# Nanobody mutations against the exodeoxyribonuclease 7 small subunit

The target is the exodeoxyribonuclease 7 small subunit from Thermodesulfobacteriota: MAKSISFEEALNNLEDCVQRLEQDNLPIDEAFQLYEAGIKNAQRCQKSLQNIETKVERLSRTSDGKLKTSELDLIN

The starting nanobody, numbered sequentially along its chain, is: QLQLVESGGGLVQAGGSMRLSCAASGTISREYVGWHRQAPGKQRELVAKIFIEAAIYDDSVKGRFTISRDNTKNTVYLQMNSLKVEDTAVYYCAAWNYPNKDLVYWGQGTQVTVSS

Predicted structure:
């Protein structure tokens, strides 16, 4: 099972990959590996944000009795 | 300055496995780190290098060798599987920063001998 790293670590890794890709004299096979590493770290950033969104949704549902009542009233 | 110390070399039979370690005296998490080897009578050649998760391998070792790093220990590893007699060489750890191309740190080397 892959070990997740923090959002901040993944973002830093992505930034480092991009900075290296922007420099001259980068062989094409190395550029491909850097691109793949960047994509993996971008995906880690995306996963971390999705996990945060899920936690926010759970907090909203547990503290949100008033809003749920309002939505039911509109339906009815 | 940055010091690199290799370990894990020795004698192994063909088809065997061996893991080399390279311990750094300082932080290498944002550096290129790699392994080079020099067989008798040949020039030193790159075996593998890694930057972040981008790993590059010489064609002769692809699928058999894996480079990895543990940034919490400032250590880089080379896992060598399916070893061949032609892998016999002194293996050197190196670290460098690409924007600062004139500064490359080398270890002392560790002998790997693969017997048939």
């Amino acid at each position: 099972m892959a070990k997740s790293i923090s959002f901040e670590e993944a973002l830093n890794n992505l930034e480092d990959c991009v900075q290296r890709l922007e420099q001259d004299n980068l062989p094409i096979d190395e550029a491909f590996q850097l691109y793949e590493a960047g994509i993996k770290n971008a995906q880690r950033c995306q996963k971390s944000l999705q996990n945060i969104e899920t936690k926010v949704e759970r907090l909203s549902r547990t503290s949100d009795g008033k809003l749920k009542t309002s939505e039911l009233d509109l339906i009815n | 300055q940055l010091q690199l110390v290799e370990s894990g070399g020795g004698l192994v039979q063909a088809g065997g496995s061996m893991r080399l370690s390279c311990a750094a005296s300082g932080t290498i998490s944002r550096e290129y780190v790699g392994w080079h080897r020099q067989a008798p009578g040949k020039q030193r050649e790159l075996v593998a290098k890694i930057f972040i998760e981008a790993a590059i391998y010489d064609d002769s070792v692809k699928g058999r060798f894996t480079i990895s790093r543990d940034n919490t220990k400032n250590t880089v590893y080379l896992q060598m599987n399916s070893l061949k007699v032609e892998d016999t060489a002194v293996y050197y750890c190196a670290a460098w920063n690409y924007p600062n191309k004139d500064l490359v740190y080398w270890g002392q080397g560790t002998q790997v001998t693969v017997s048939s």

All structures and outcomes here are computed predictions, not measurements.

1. Problem: In the binder's CDR2, Ile52 lies against target Asn13, Asp16 and Cys17, and Ala54 against target Gln33 and Leu34. What follows from mutating isoleucine 52 to histidine and alanine 54 to leucine? Solution: The mutant ranks far lower than the start, which remains the running best. The model cannot place it reliably; leucine may crowd the target helix.

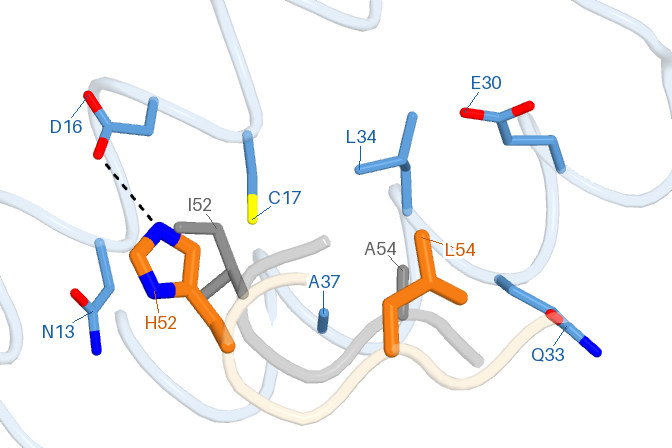
Isoleucine 52 to histidine and alanine 54 to leucine near target Asp16 and Leu34, with old side chains gray, new ones orange and target residues blue. These views use one predicted model apiece and draw its polar contacts as dashes; the description keeps to bonds found in a majority of the models.

2. Problem: Binder Phe51 touches target Asp16 and shares target Leu34 with binder Ala54. How do phenylalanine 51 to tyrosine and alanine 54 to tyrosine fare? Solution: Predicted affinity decreases sharply, and no dependable complex emerges. Burying a hydroxyl, or fitting a ring where a methyl sat, could be costly.

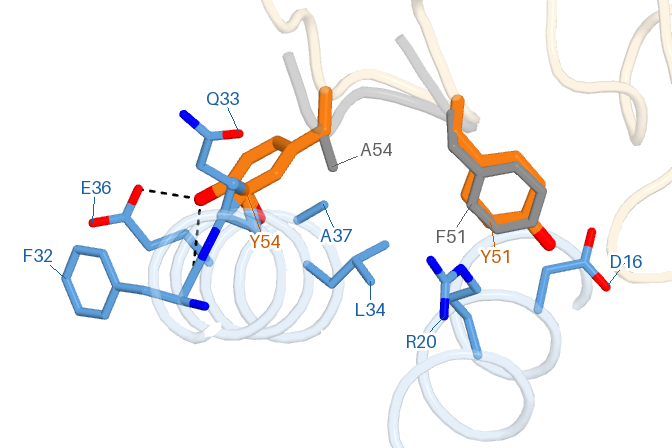
Phenylalanine 51 and alanine 54 to tyrosine, near target Asp16, Gln33 and Leu34.

3. Problem: Binder Lys49 forms a salt bridge with target Glu30, while binder Glu53 pairs with target Arg44 and hydrogen-bonds to Asn41. What about lysine 49 to tyrosine with glutamate 53 to asparagine? Solution: This mutant badly underperforms in silico. Its placement is uncertain, but neutral side chains cannot form salt bridges, a plausible cause.

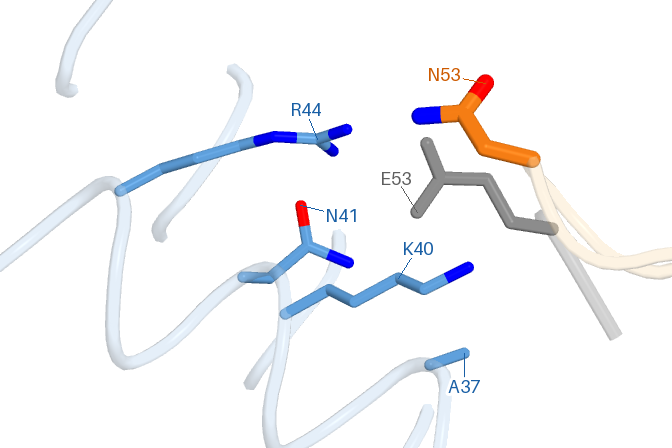
Glutamate 53 to asparagine, beside target Asn41 and Arg44.

4. Problem: Binder Tyr98, in CDR3, rests on target Arg20 and Gln23, and binder Ala54 on Gln33 and Leu34. What do alanine 54 to glycine and tyrosine 98 to arginine do? Solution: The mutant is far less likely to bind, by the model, and has no clear pose. Glycine gives up a packing methyl, and arginine may repel target Arg20.

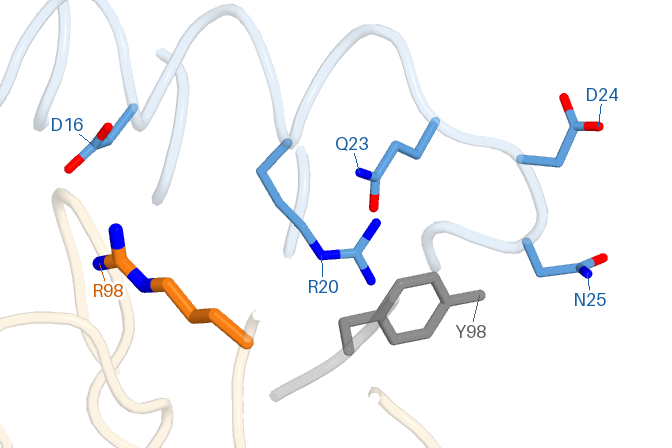
Tyrosine 98 to arginine, overlaid on the earlier pose near target Arg20 and Gln23.

5. Problem: At those same contacts, what happens with alanine 54 to leucine and tyrosine 98 to phenylalanine? Solution: The result is far inferior by the score, with unresolved contacts. Suspicion again falls on binder Leu54, although the missing hydroxyl could also matter.

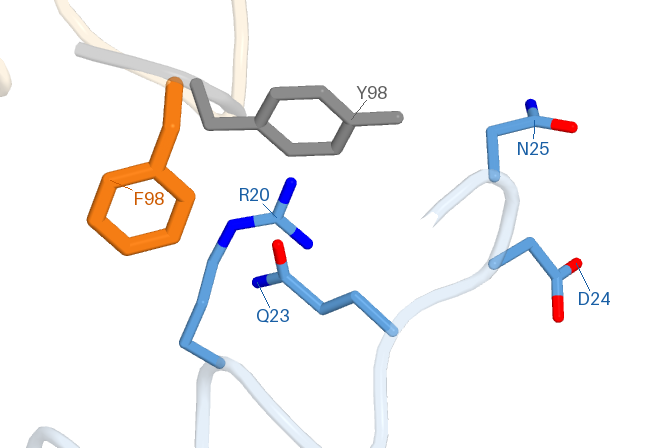
Tyrosine 98 to phenylalanine, overlaid on the earlier pose near target Arg20 and Gln23.

6. Problem: Binder Ile52 still meets target Asn13, Asp16 and Cys17, and binder Tyr98 meets Arg20 and Gln23. How does isoleucine 52 to histidine fare with tyrosine 98 to glutamate? Solution: The mutant ranks higher and becomes the running best. His52 keeps isoleucine's neighbours and adds a hydrogen bond to target Asp16, while Glu98 forms a salt bridge with target Arg20. Binder Glu53 also gains contact with target Ala37 and Lys40. Either new polar pairing could explain the gain. Since histidine is tolerated here, leucine looks the likelier culprit in mutant 1.

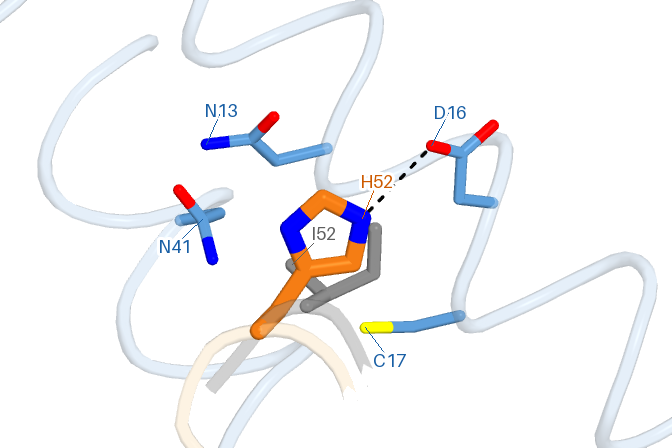
Isoleucine 52 to histidine, beside target Asn13, Asp16 and Cys17.

7. Problem: Binder Tyr32, in CDR1, hydrogen-bonds to target Arg20 and Glu30. Binder Ala55 grazes target Gln33, and binder Ile56 leans on Glu30 and Gln33. What comes of tyrosine 32 to arginine, alanine 55 to leucine and isoleucine 56 to threonine? Solution: Predicted affinity decreases steeply, leaving no trustworthy pose. Placing another positive charge beside target Arg20 may contribute.

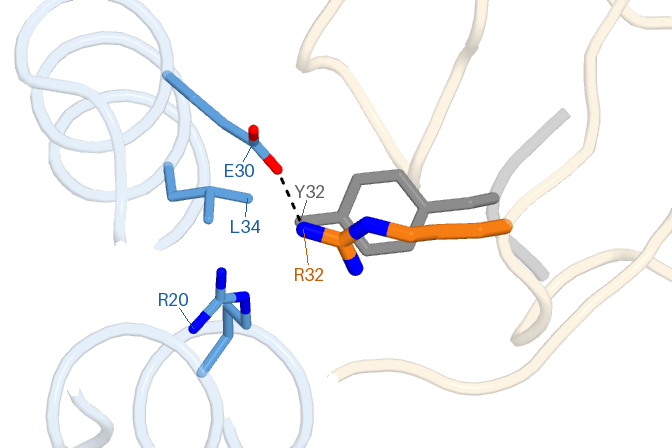
Tyrosine 32 to arginine, near target Arg20 and Glu30.

8. Problem: With the same contacts in play, what about tyrosine 32 to asparagine, alanine 55 to glycine and isoleucine 56 to proline? Solution: The mutant ranks far lower, and its position is unsettled. Asparagine is probably too short to span target Arg20 and Glu30, while glycine and proline may distort CDR2.

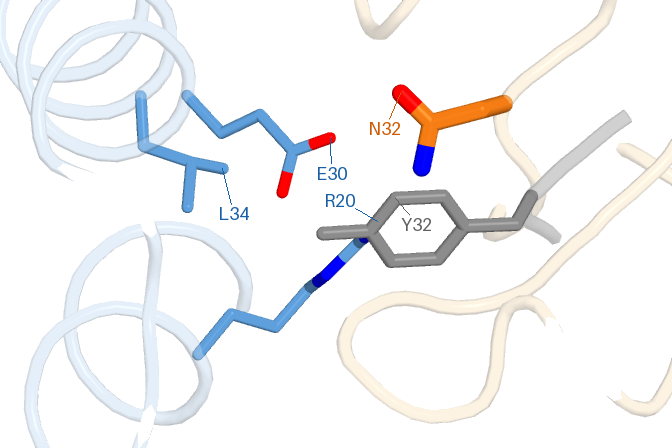
Tyrosine 32 to asparagine, near target Arg20 and Glu30.

9. Problem: Binder Ala55 skims target Gln33, and binder Glu98 pairs with target Arg20. Where do alanine 55 to tyrosine and glutamate 98 to tryptophan lead? Solution: By the score, the mutant is far inferior, with no reliable interface. The charge pairing is removed, and the large rings may be hard to accommodate.

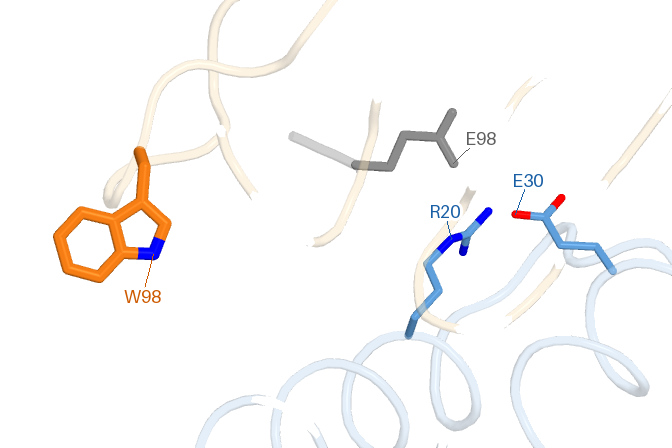
Glutamate 98 to tryptophan, overlaid on the earlier pose near target Arg20 and Glu30.

10. Problem: Binder Tyr32 and Lys49 both engage target Glu30. What is the effect of tyrosine 32 to asparagine plus lysine 49 to asparagine? Solution: The pair underperforms heavily in silico and yields no convincing complex. Short, neutral amides probably leave that carboxylate without its partners.

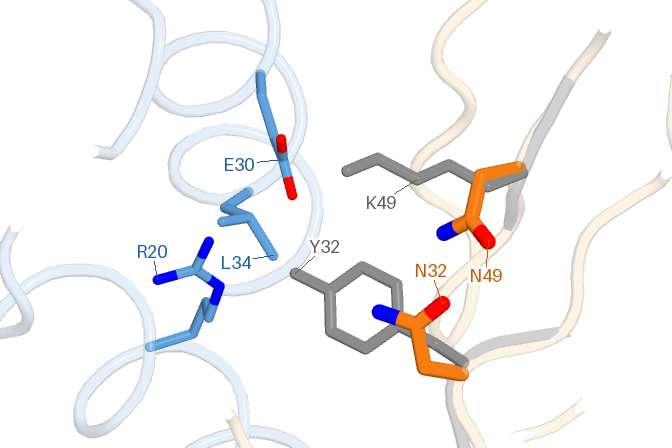
Tyrosine 32 and lysine 49 to asparagine, overlaid on the earlier pose near target Arg20 and Glu30.

11. Problem: Binder His52 hydrogen-bonds to target Asp16, and Pro99, in CDR3, sits against target Gln23. What follows from histidine 52 to isoleucine and proline 99 to lysine? Solution: Predicted affinity increases, and both mutations enter the running best. Ile52 keeps the packing without the hydrogen bond, and Lys99 only brushes target Gln19 and Gln23. Binder Phe51 gains target Arg20 and binder Ile56 gains Asp29, while binder Glu53 loses Ala37. These contacts do not clearly explain the gain; replacing proline may let the loop settle differently.

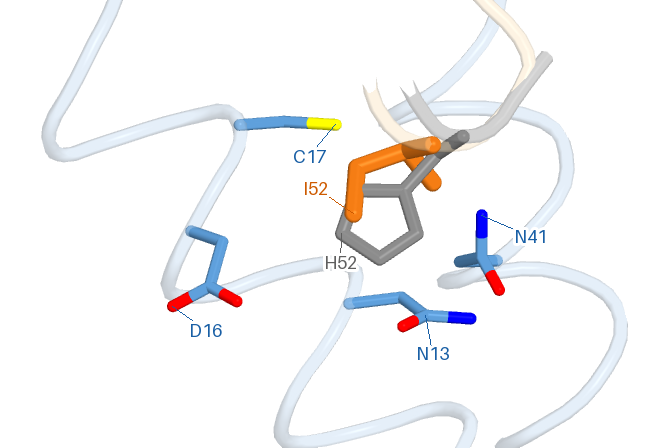
Histidine 52 to isoleucine, beside target Asn13, Asp16 and Cys17.

12. Problem: Binder Arg30, in CDR1, touches target Asn12 and forms a salt bridge with Asp16, while binder Tyr32 links target Arg20 and Glu30. How do arginine 30 to serine and tyrosine 32 to leucine fare? Solution: By the model, binding is much less likely, and no pose is credible. Serine lacks the charge and leucine the hydroxyl, so CDR1 probably loses its polar hold.

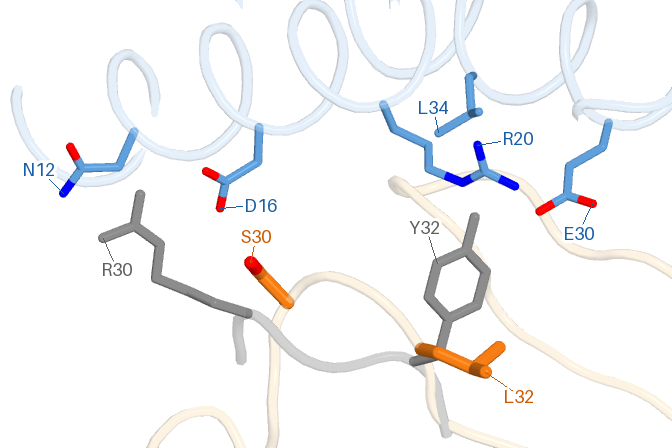
Arginine 30 to serine and tyrosine 32 to leucine, overlaid on the earlier pose near target Asp16, Arg20 and Glu30.

13. Problem: Binder Phe51 contacts target Asp16, Arg20 and Leu34; binder Glu53 holds Asn41 and Arg44; binder Ile56 covers Asp29, Glu30 and Gln33. What about phenylalanine 51 to tryptophan, glutamate 53 to glutamine and isoleucine 56 to tyrosine? Solution: The mutant ranks far below the running best, without a dependable placement. Added bulk or the missing negative charge could each be responsible.

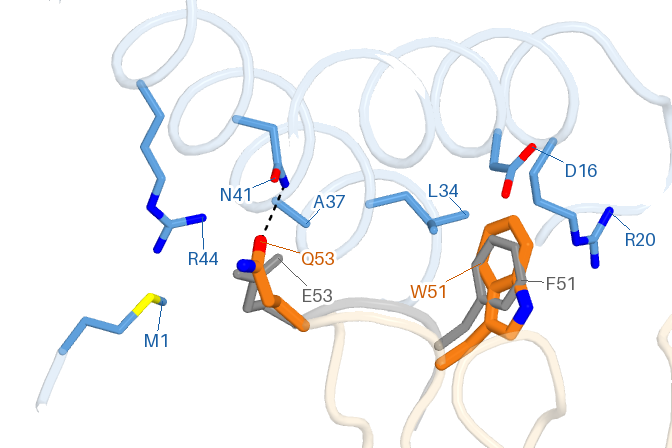
Phenylalanine 51 to tryptophan and glutamate 53 to glutamine, near target Arg20, Leu34 and Arg44.

14. Problem: Binder Arg30 meets target Asn12 and Asp16, binder Tyr32 links Arg20 and Glu30, and binder Lys99 lightly contacts Gln19 and Gln23. What do arginine 30 to lysine, tyrosine 32 to phenylalanine and lysine 99 to leucine do? Solution: Predicted affinity decreases greatly. Lys30 keeps the salt bridge but loses target Asn12, and Phe32 rests on target Arg20 without tyrosine's hydrogen bonds. Leu99 settles against target Gln19 and Gln23, while binder Ile56 loses Asp29. The absent hydroxyl is a likely cause, though it is not isolated.

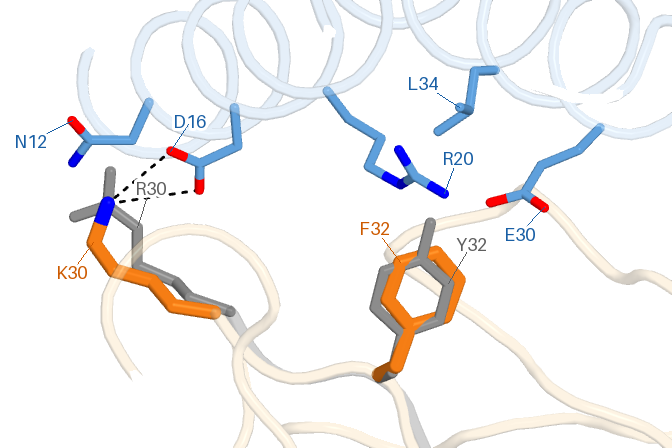
Arginine 30 to lysine and tyrosine 32 to phenylalanine, near target Asp16, Arg20 and Glu30.

15. Problem: Take those CDR1 contacts again, along with binder Ala54 against target Gln33 and Leu34. What results from arginine 30 to glutamine, tyrosine 32 to valine and alanine 54 to methionine? Solution: In silico, the mutant underperforms by a wide margin and cannot be placed with confidence. It may combine lost polar bonds with crowding at binder position 54.

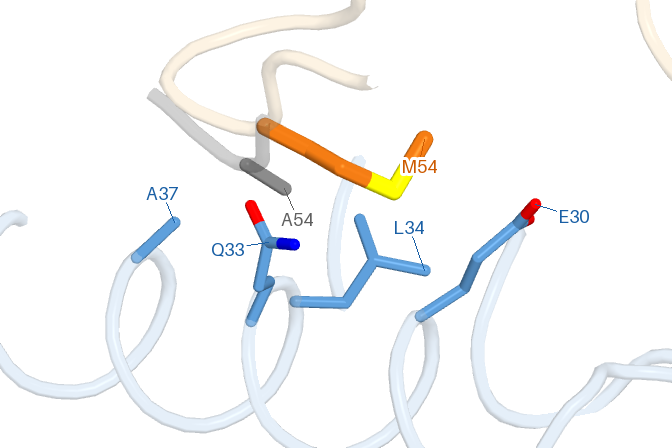
Alanine 54 to methionine, near target Gln33 and Leu34.

16. Problem: Binder Ile52 lies on target Asn13, Asp16 and Cys17, and binder Glu98 pairs with Arg20. How do isoleucine 52 to glutamine and glutamate 98 to asparagine compare? Solution: The mutant is far inferior by the score, and its contacts are uncertain. Flexible glutamine may pack poorly, and asparagine offers target Arg20 neither a charge nor a ring.

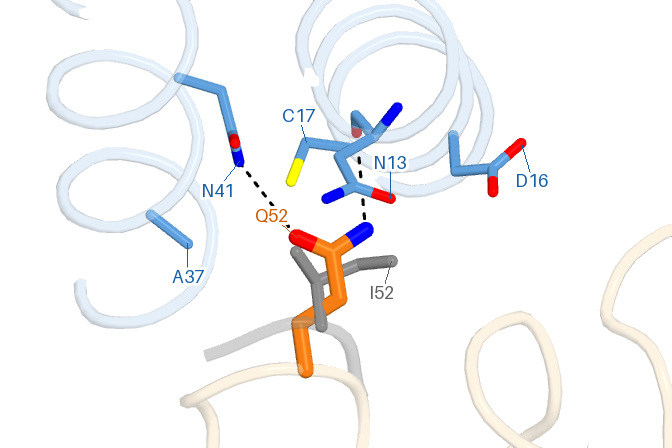
Isoleucine 52 to glutamine, beside target Asn13, Asp16 and Cys17.

17. Problem: Binder Ala55 just reaches target Gln33, binder Glu98 pairs with Arg20, and Lys101, in CDR3, has no lasting target contact. What happens with alanine 55 to isoleucine, glutamate 98 to tyrosine and lysine 101 to proline? Solution: The mutant ranks higher and becomes the running best. Ile55 makes a backbone hydrogen bond with target Gln33. Tyr98 lies across target Asp16, Gln19 and Arg20, hydrogen-bonds to Asp16 and Gln19, and makes a backbone hydrogen bond with Gln23. Binder Glu53 regains target Ala37, while binder Ile52 loses Cys17 and binder Ile56 loses Gln33. Pro101 has no steady contact either, but may stiffen the loop in a shape that suits tyrosine. No single mutation can take the credit.

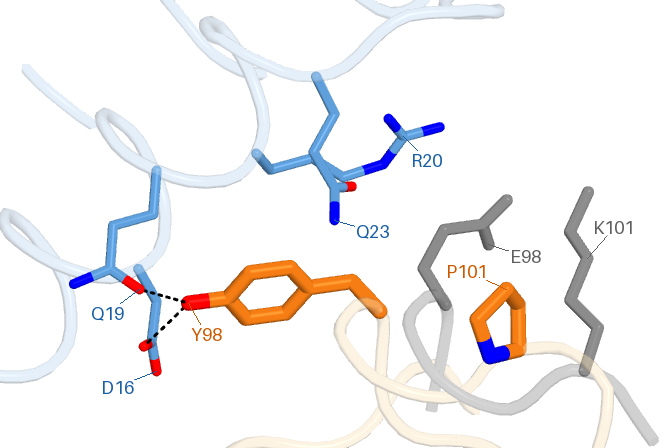
Glutamate 98 to tyrosine and lysine 101 to proline, with target Asp16, Gln19, Arg20 and Gln23.

Mutant 17 is the best overall: QLQLVESGGGLVQAGGSMRLSCAASGTISREYVGWHRQAPGKQRELVAKIFIEAIIYDDSVKGRFTISRDNTKNTVYLQMNSLKVEDTAVYYCAAWNYKNPDLVYWGQGTQVTVSS

It ranks far higher than the start, with a confidently predicted interface. Its net mutations are alanine 55 to isoleucine, proline 99 to lysine and lysine 101 to proline.

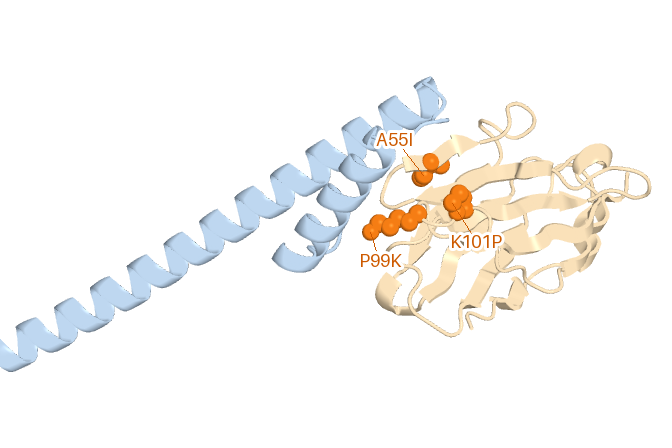
The final complex, with the target pale blue, the binder pale orange and side chains that differ from the start as orange spheres.

The predictions favor a binder that complements the charges on this target's helices: binder Arg30 with target Asp16, Lys49 with target Glu30, and Glu53 with target Arg44. Binder Tyr32 supplies a ring and hydroxyl between target Arg20 and Glu30. Hydrophobic packing comes from binder Phe51, Ile52, Ile56 and the small Ala54, with Ile55 adding a backbone hydrogen bond. Histidine is also tolerated at position 52. In CDR3, tyrosine or glutamate at 98 suits target Arg20, and the favored combination is Tyr98 with Pro101 and Lys99, which ends up hydrogen-bonded to target Gln19.

The predictions disfavor mutants that neutralize binder positions 30, 49 or 53, replace Tyr32, enlarge Phe51, or exchange Ala54 for glycine or a bulky residue. Because every mutation comes with others, these single-position preferences remain inferences.